# Substitutions in a minibinder against a GAF domain

The starting design is a 91-residue minibinder that lays two helices against a mostly helical face of its target, the GAF domain of the Nif-specific regulatory protein from Rhodobacter capsulatus.

Target: DPVAEVPQIFNVLSSFLDLRHGVLALLAEPGEGAGVNPYVIAATAFQRSPEAPAADVLPDAVARIVFRSGVPFVSFDLAAEFGAEAVPKRLRDAGQTLIAVPLRDPERSHFVLGVLAAYRSHDHNRSGFSDADVRVLTMVASLLEQAL

Starting design: MTKLEKRKQEVRNRKREEGKAEHIEFHKDLEKKVAAIKEKYKNLGGSKKARKEEKKEIVEVFKESMKGMEKGAKKVEKIMQEEMKEVEKES

Binder helix 1 covers target F16, V136, M139 and L143 and forms salt bridges with target D18 and D133. Helix 2 runs alongside, setting F62 among target I9, L143 and L144. All structures and binding effects here are computed, not measured.

Each mutant is made from, and compared with, the best design so far. Residues belong to the binder unless marked as the target's.

## Q9→E, I58→H, M66→I

Problem: Q9 has no steady partner, I58 touches target Q146, and M66 meets target E5, Q8 and I9. What do these substitutions do?

Solution: Computed binding goes up, and all three are carried forward. H58 keeps target Q146, I66 keeps target E5 and I9, and E9 remains unpaired. Branched isoleucine may fit this patch better, but its effect is not isolated.

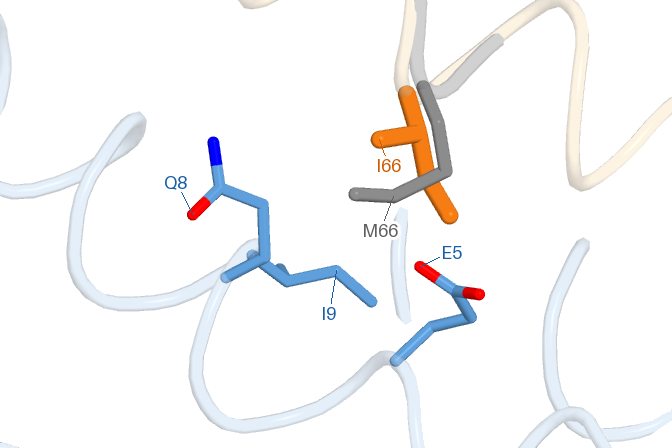
M66→I beside target E5, Q8 and I9, with the old side chain gray, the new one orange and target residues blue. Here and below, any dashes link polar atoms that lie close in one sampled model; the text goes by what most predictions agree on, which may be fewer bonds.

## G72→I, E77→I

Problem: G72 grazes target F16, and E77 has no steady contact. How do two isoleucines fare?

Solution: Predicted affinity rises slightly, and both are kept. I72 rests against target F16, while I77 only brushes target S15. Covering the aromatic ring with a nonpolar side chain plausibly helps.

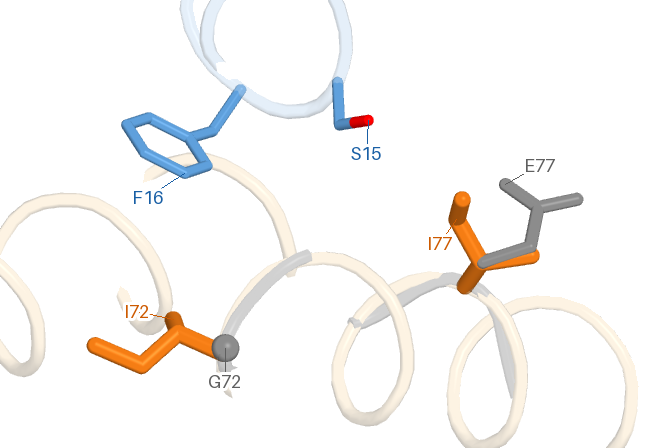
G72→I and E77→I with target S15 and F16.

## G19→M, I24→A, H58→Q, I66→M

Problem: G19 grazes target F16, and I24 covers target R135, V136 and M139. H58 touches target Q146, and I66 target E5 and I9. What if all four change?

Solution: Computed binding goes down sharply, and the mutant cannot be placed reliably. Alanine may remove useful packing at position 24, but no dependable contacts remain to test that.

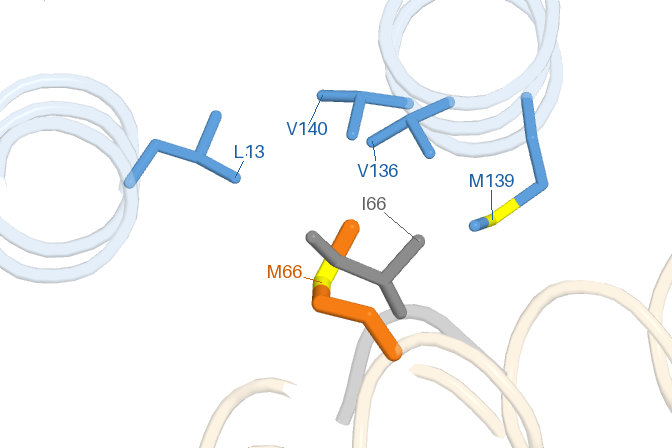
I66→M with target L13, V136, M139 and V140, the old binder overlaid on the new pose.

## R16→N, V59→W, E70→F

Problem: R16 touches target F16 and pairs with target D18, V59 meets target A147, and E70 hydrogen-bonds to target Q8. Which way does binding move?

Solution: The mutant is predicted to bind more weakly. N16 only skims target S15 and F16, W59 reaches target D1 and P2, and F70 lies against target Q8 and V12. The added bulk may not repay two lost polar interactions.

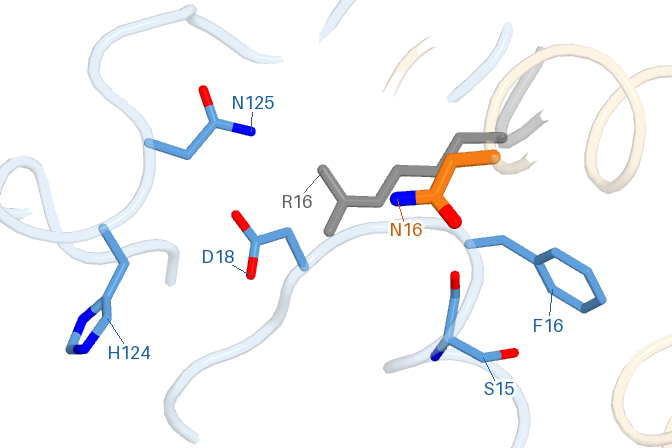
R16→N with target S15, F16, D18, H124 and N125.

## H27→R, F62→L, A73→K

Problem: H27 touches target L143 and hydrogen-bonds to target M139's backbone. F62 spans target P2, E5, I9, L143, L144 and A147, while A73 skims target V12 and S15. What follows?

Solution: Predicted affinity falls steeply. R27 lacks the backbone bond, and neither it nor L62 touches target L143. K73 hydrogen-bonds to target S15, while R16 loses target F16 and D18. The long, charged newcomers may disturb how the helices sit.

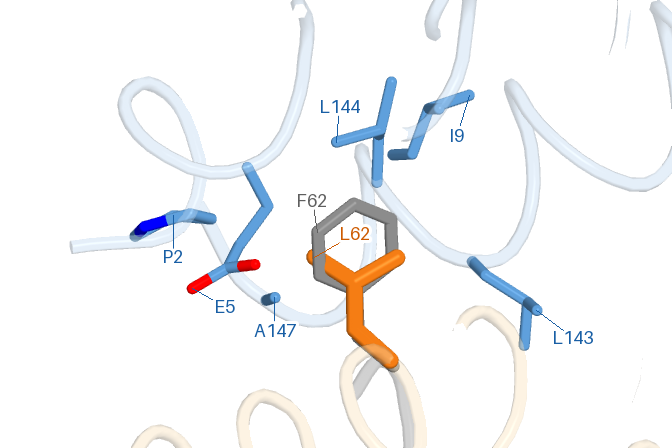
F62→L with target P2, E5, I9, L143, L144 and A147.

## K3→E, G19→M

Problem: In helix 1, K3 has no steady partner and G19 grazes target F16. Does replacing them matter?

Solution: Computed binding is about the same, so neither is kept. M19 settles against target S15 and F16, but the salt bridge from R16 to target D18 disappears, perhaps offsetting the new packing.

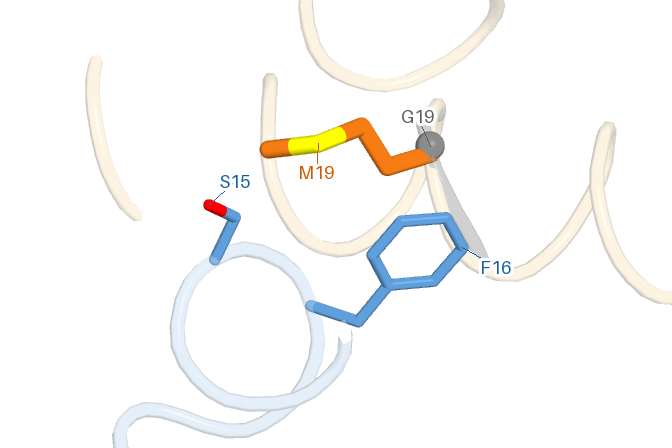
G19→M with target S15 and F16.

## G19→M, G45→K

Problem: G19 lies at the edge of target F16, and loop residue G45 has no steady contact. What does this pairing do?

Solution: Predicted affinity hardly moves, and the pair is not retained. M19 again meets target S15 and F16, while K45 finds no partner. R16 leaves target F16, so one contact may simply replace another.

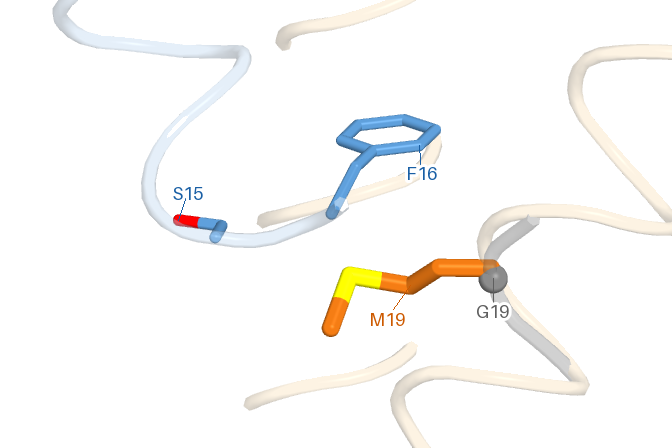
G19→M beside target S15 and F16.

## K20→L, K28→W, E70→L

Problem: K20 lies along target F16, L17 and V136 and pairs with target D133. K28 sits near the like-charged target R135, and E70 hydrogen-bonds to target Q8. How do nonpolar replacements fare?

Solution: Computed binding goes down. L20 touches target F16, A132 and V136, W28 target M139, and L70 target V12. Leucine cannot form lysine's salt bridge, a possible cost alongside I24 and H27 losing some packing.

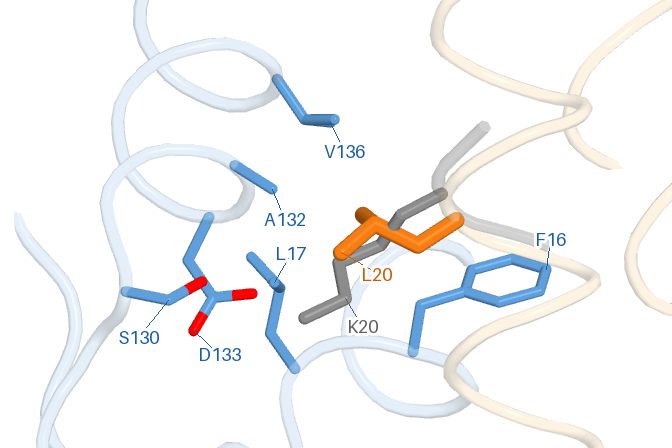
K20→L with target F16, L17, S130, A132, D133 and V136.

## K20→V, I24→W, L30→Y

Problem: K20 pairs with target D133, I24 covers target R135, V136 and M139, and L30 touches target L143. What does reshaping this stretch of helix 1 do?

Solution: This mutant is predicted to bind far more weakly. V20 loses the salt bridge, W24 retains only target M139, and Y30 stays on target L143. The lost charge pair and a poorly fitting tryptophan could both contribute.

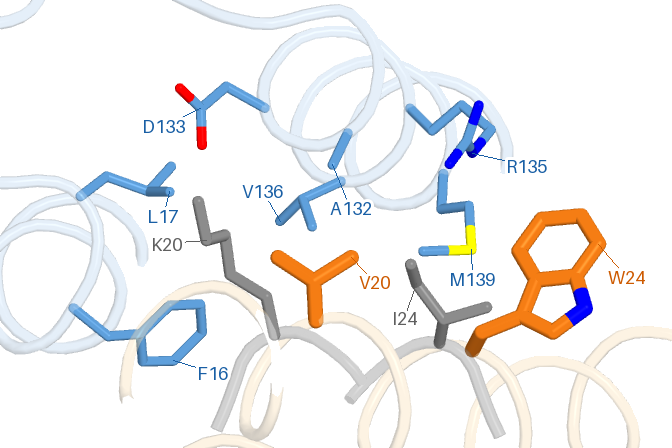
K20→V and I24→W with target F16, L17, A132, D133, R135, V136 and M139.

## R16→V, H27→E, F62→Y

Problem: R16 meets target F16 and D18, H27 target M139 and L143, and F62 the patch around target I9 and L144. What is the net effect?

Solution: Predicted affinity stays roughly level, and nothing is carried forward. V16 keeps only target F16, and E27 only target M139. Y62 preserves the ring's contacts and hydrogen-bonds to target P2's backbone, which may balance those losses.

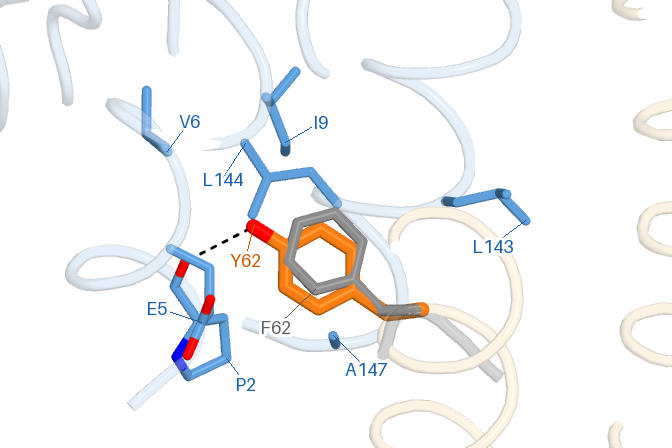
F62→Y with target P2, E5, V6, I9, L143, L144 and A147.

## E31→F, H58→F, F62→M, M69→I

Problem: E31 brushes target M139, H58 touches target Q146, F62 sits among target I9, L143 and L144, and M69 reaches target V140. How does this hydrophobic set compare?

Solution: Predicted affinity falls. F31 and F58 add packing, but M62 loses target I9, L143 and A147, and I69 trades target V140 for target V12, L13 and F16. Methionine's reach at position 69 may matter.

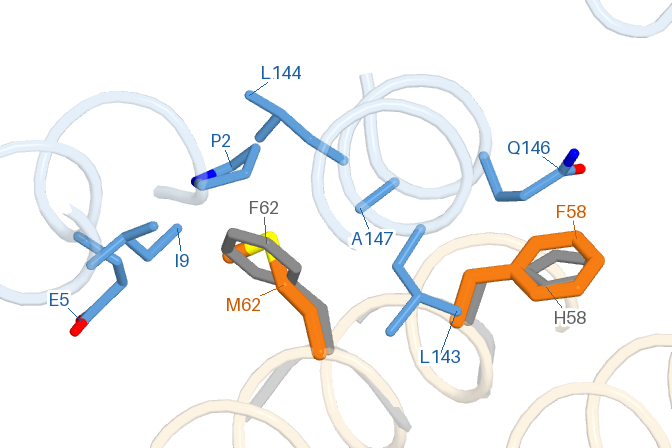
F62→M and H58→F with target P2, E5, I9, L143, L144, Q146 and A147.

## K20→W, M69→Q, A73→H, I77→K

Problem: K20 pairs with target D133, M69 touches target V140, and both A73 and I77 skim target S15. What happens here?

Solution: Computed binding goes down a long way. W20 keeps lysine's packing without its salt bridge, and polar Q69 scarcely reaches target V12, L13 and V140. H73 hydrogen-bonds to target S15, while R16 loses its contacts. These losses probably add up.

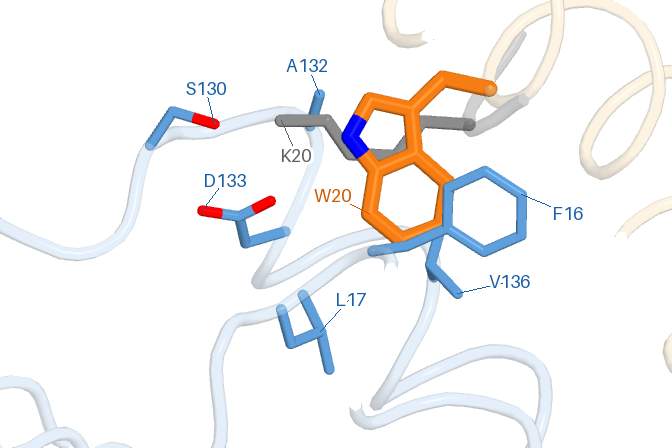
K20→W with target F16, L17, S130, A132, D133 and V136.

## R16→H, E70→L

Problem: R16 forms a salt bridge with target D18, and E70 a hydrogen bond with target Q8. What does exchanging both do?

Solution: Computed binding is essentially unchanged, and neither is adopted. H16 hydrogen-bonds to target S15's backbone, and L70 leans on target V12. R12 takes over the bridge to target D18, which may compensate.

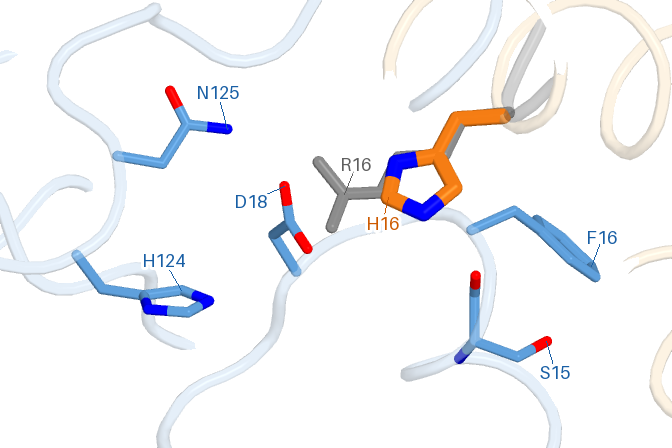
R16→H with target S15, F16, D18, H124 and N125.

## A35→E, N43→G, H58→F, F62→L

Problem: A35 and N43 lack steady contacts, H58 touches target Q146, and F62 stretches from target P2 to target A147. How does this mutant compare?

Solution: It is predicted to bind slightly more weakly. L62 keeps most of the ring's partners, ceding target A147 to F58, while E35 and G43 remain unpaired. Small losses elsewhere, such as L30 leaving target L143, may explain the dip.

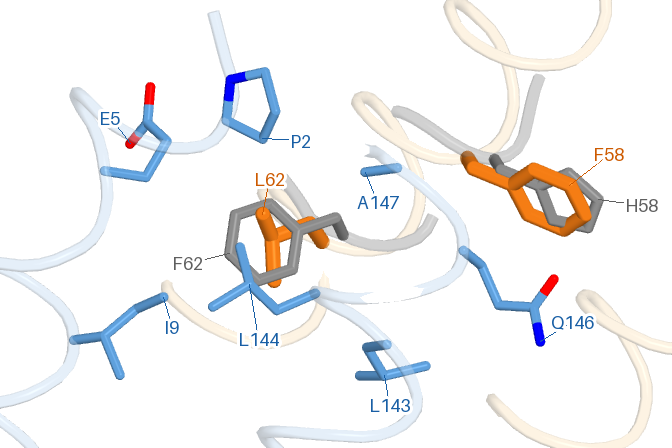
F62→L and H58→F with target P2, E5, I9, L143, L144, Q146 and A147.

## H58→L, M69→F

Problem: H58 rests on target Q146 and M69 on target V140. What do leucine and phenylalanine bring?

Solution: Predicted affinity falls. L58 still touches target Q146, whereas F69 leaves target V140 for target V12, L13 and F16. A rigid ring may miss a spot that flexible methionine reaches, and leucine may suit its polar neighbor less well.

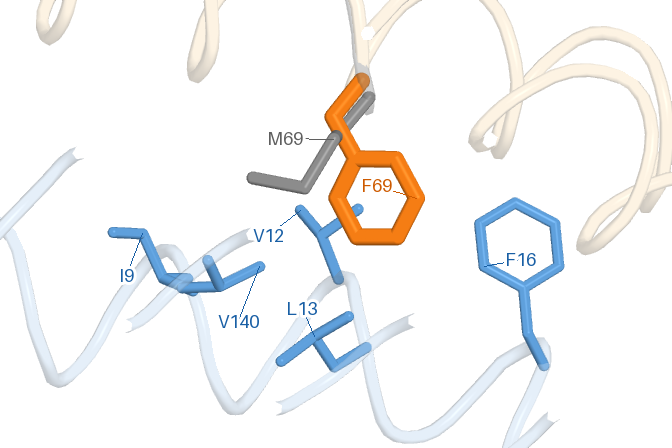
M69→F with target I9, V12, L13, F16 and V140.

## R16→N, H27→I, K38→F, K55→F

Problem: R16 pairs with target D18, and K38 brushes target Q146. H27 and K55 hydrogen-bond to the backbones of target M139 and L148, respectively. What results?

Solution: Computed binding goes down drastically, with no trustworthy placement on the target. Isoleucine and phenylalanine side chains cannot make those hydrogen bonds, though the cause remains uncertain.

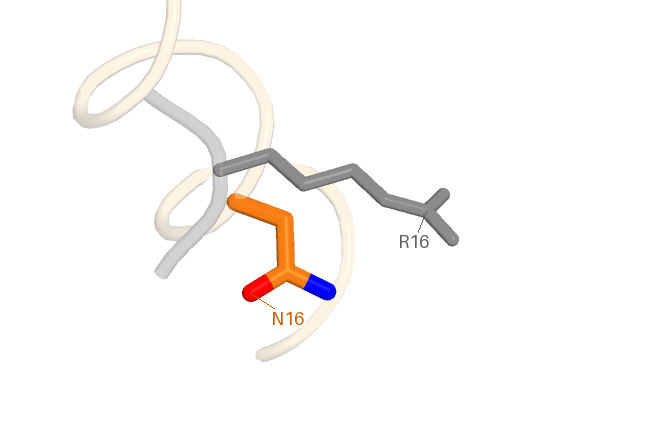
R16→N with the old binder overlaid on the new pose and no target residue near enough to draw.

## G19→M, G45→K, F62→L, E82→K

Problem: G19 grazes target F16, F62 occupies the patch around target I9 and L144, and G45 and E82 have no steady partners. What does this combination do?

Solution: The mutant is predicted to bind more tightly, and all four substitutions are carried forward. M19 covers target S15 and F16, K45 forms a salt bridge with target E107, and L62 contacts target E5, I9, L143 and L144. K82 has no steady contact. G19→M with G45→K made little difference earlier, so the gain seems to need F62→L, E82→K or both, perhaps by letting the loop bridge form.

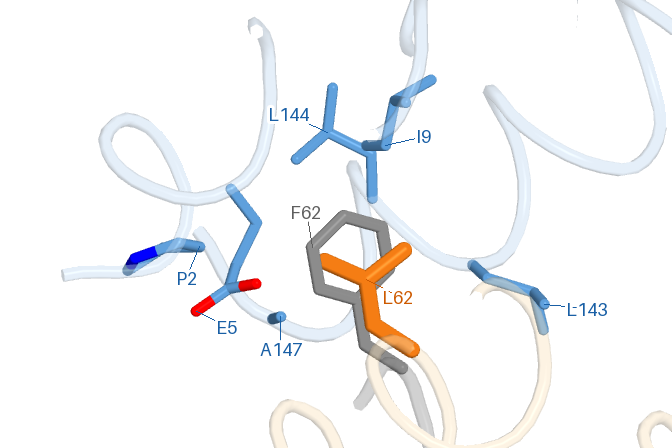
F62→L amid target P2, E5, I9, L143, L144 and A147.

## K55→S, M69→Y

Problem: K55 now touches target L148 and hydrogen-bonds to target Q146's backbone, while M69 nestles among target V12, L13, F16 and V140. How do serine and tyrosine fare?

Solution: Predicted affinity falls sharply, and no reliable pose emerges. Serine may be too short for the backbone bond, and tyrosine too bulky and polar for its hydrophobic site.

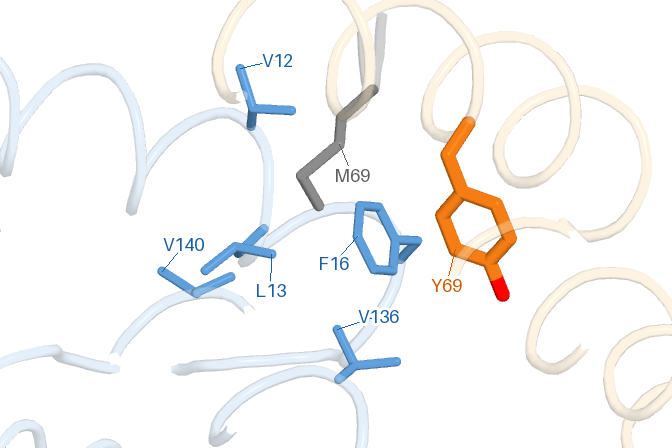
M69→Y with target V12, L13, F16, V136 and V140.

## H58→L, K63→M

Problem: H58 lies against target Q146 and A147, and K63 against target E5. What if both become nonpolar?

Solution: The mutant is predicted to bind much more weakly, and its position is too uncertain to assign contacts. Polar side chains may better suit target Q146 and E5.

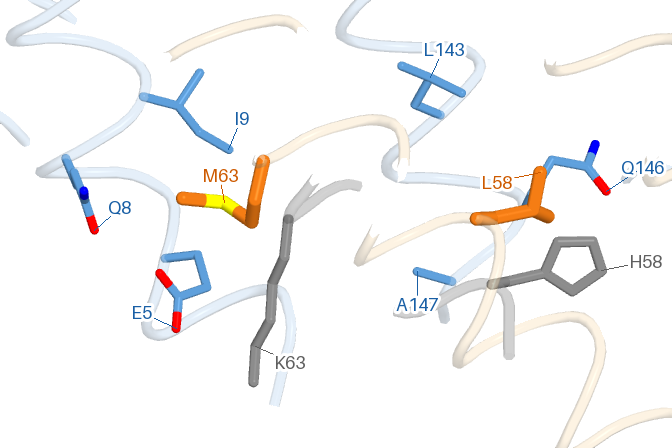
H58→L and K63→M with target E5, Q8, I9, L143, Q146 and A147.

## Q9→E, G19→M, G45→K, I58→H, F62→L, M66→I, G72→I, E77→I and E82→K together

The best design overall carries these substitutions. It is predicted to bind far more tightly than the starting design, with a confidently modelled interface.

Final design: MTKLEKRKEEVRNRKREEMKAEHIEFHKDLEKKVAAIKEKYKNLKGSKKARKEEKKEHVEVLKESIKGMEKIAKKVIKIMQKEMKEVEKES

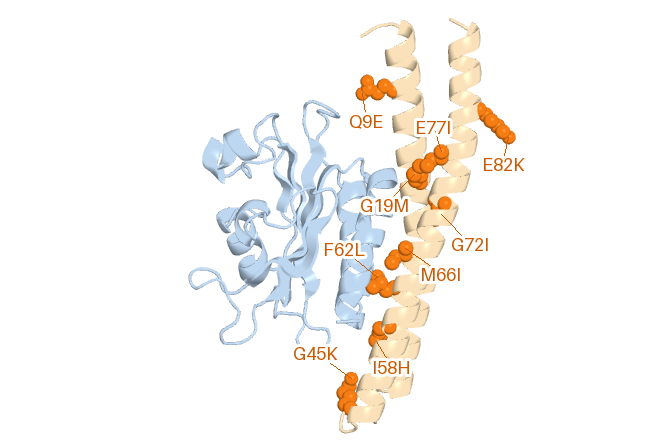
The final complex, with the target pale blue, the binder pale orange and side chains that differ from the start as orange spheres.

## What this target wants

The predictions favor a nonpolar center of moderately sized side chains: I24 on target M139, L62 and I66 around target I9, M69 reaching target V140, and M19 and I72 on target F16. Position 62 also accommodates phenylalanine or tyrosine.

Around that center they favor polar partners: K20 for target D133, K45 for target E107, H58 beside target Q146, and K55 for the nearby target backbone. Positions 16, 27 and 70 tolerate some alternatives.

They argue against replacing K20, I24, K55, H58 or M69, or enlarging A73. Every mutant that does so has lower predicted affinity, often despite new contacts, although each carries other substitutions that may share the blame.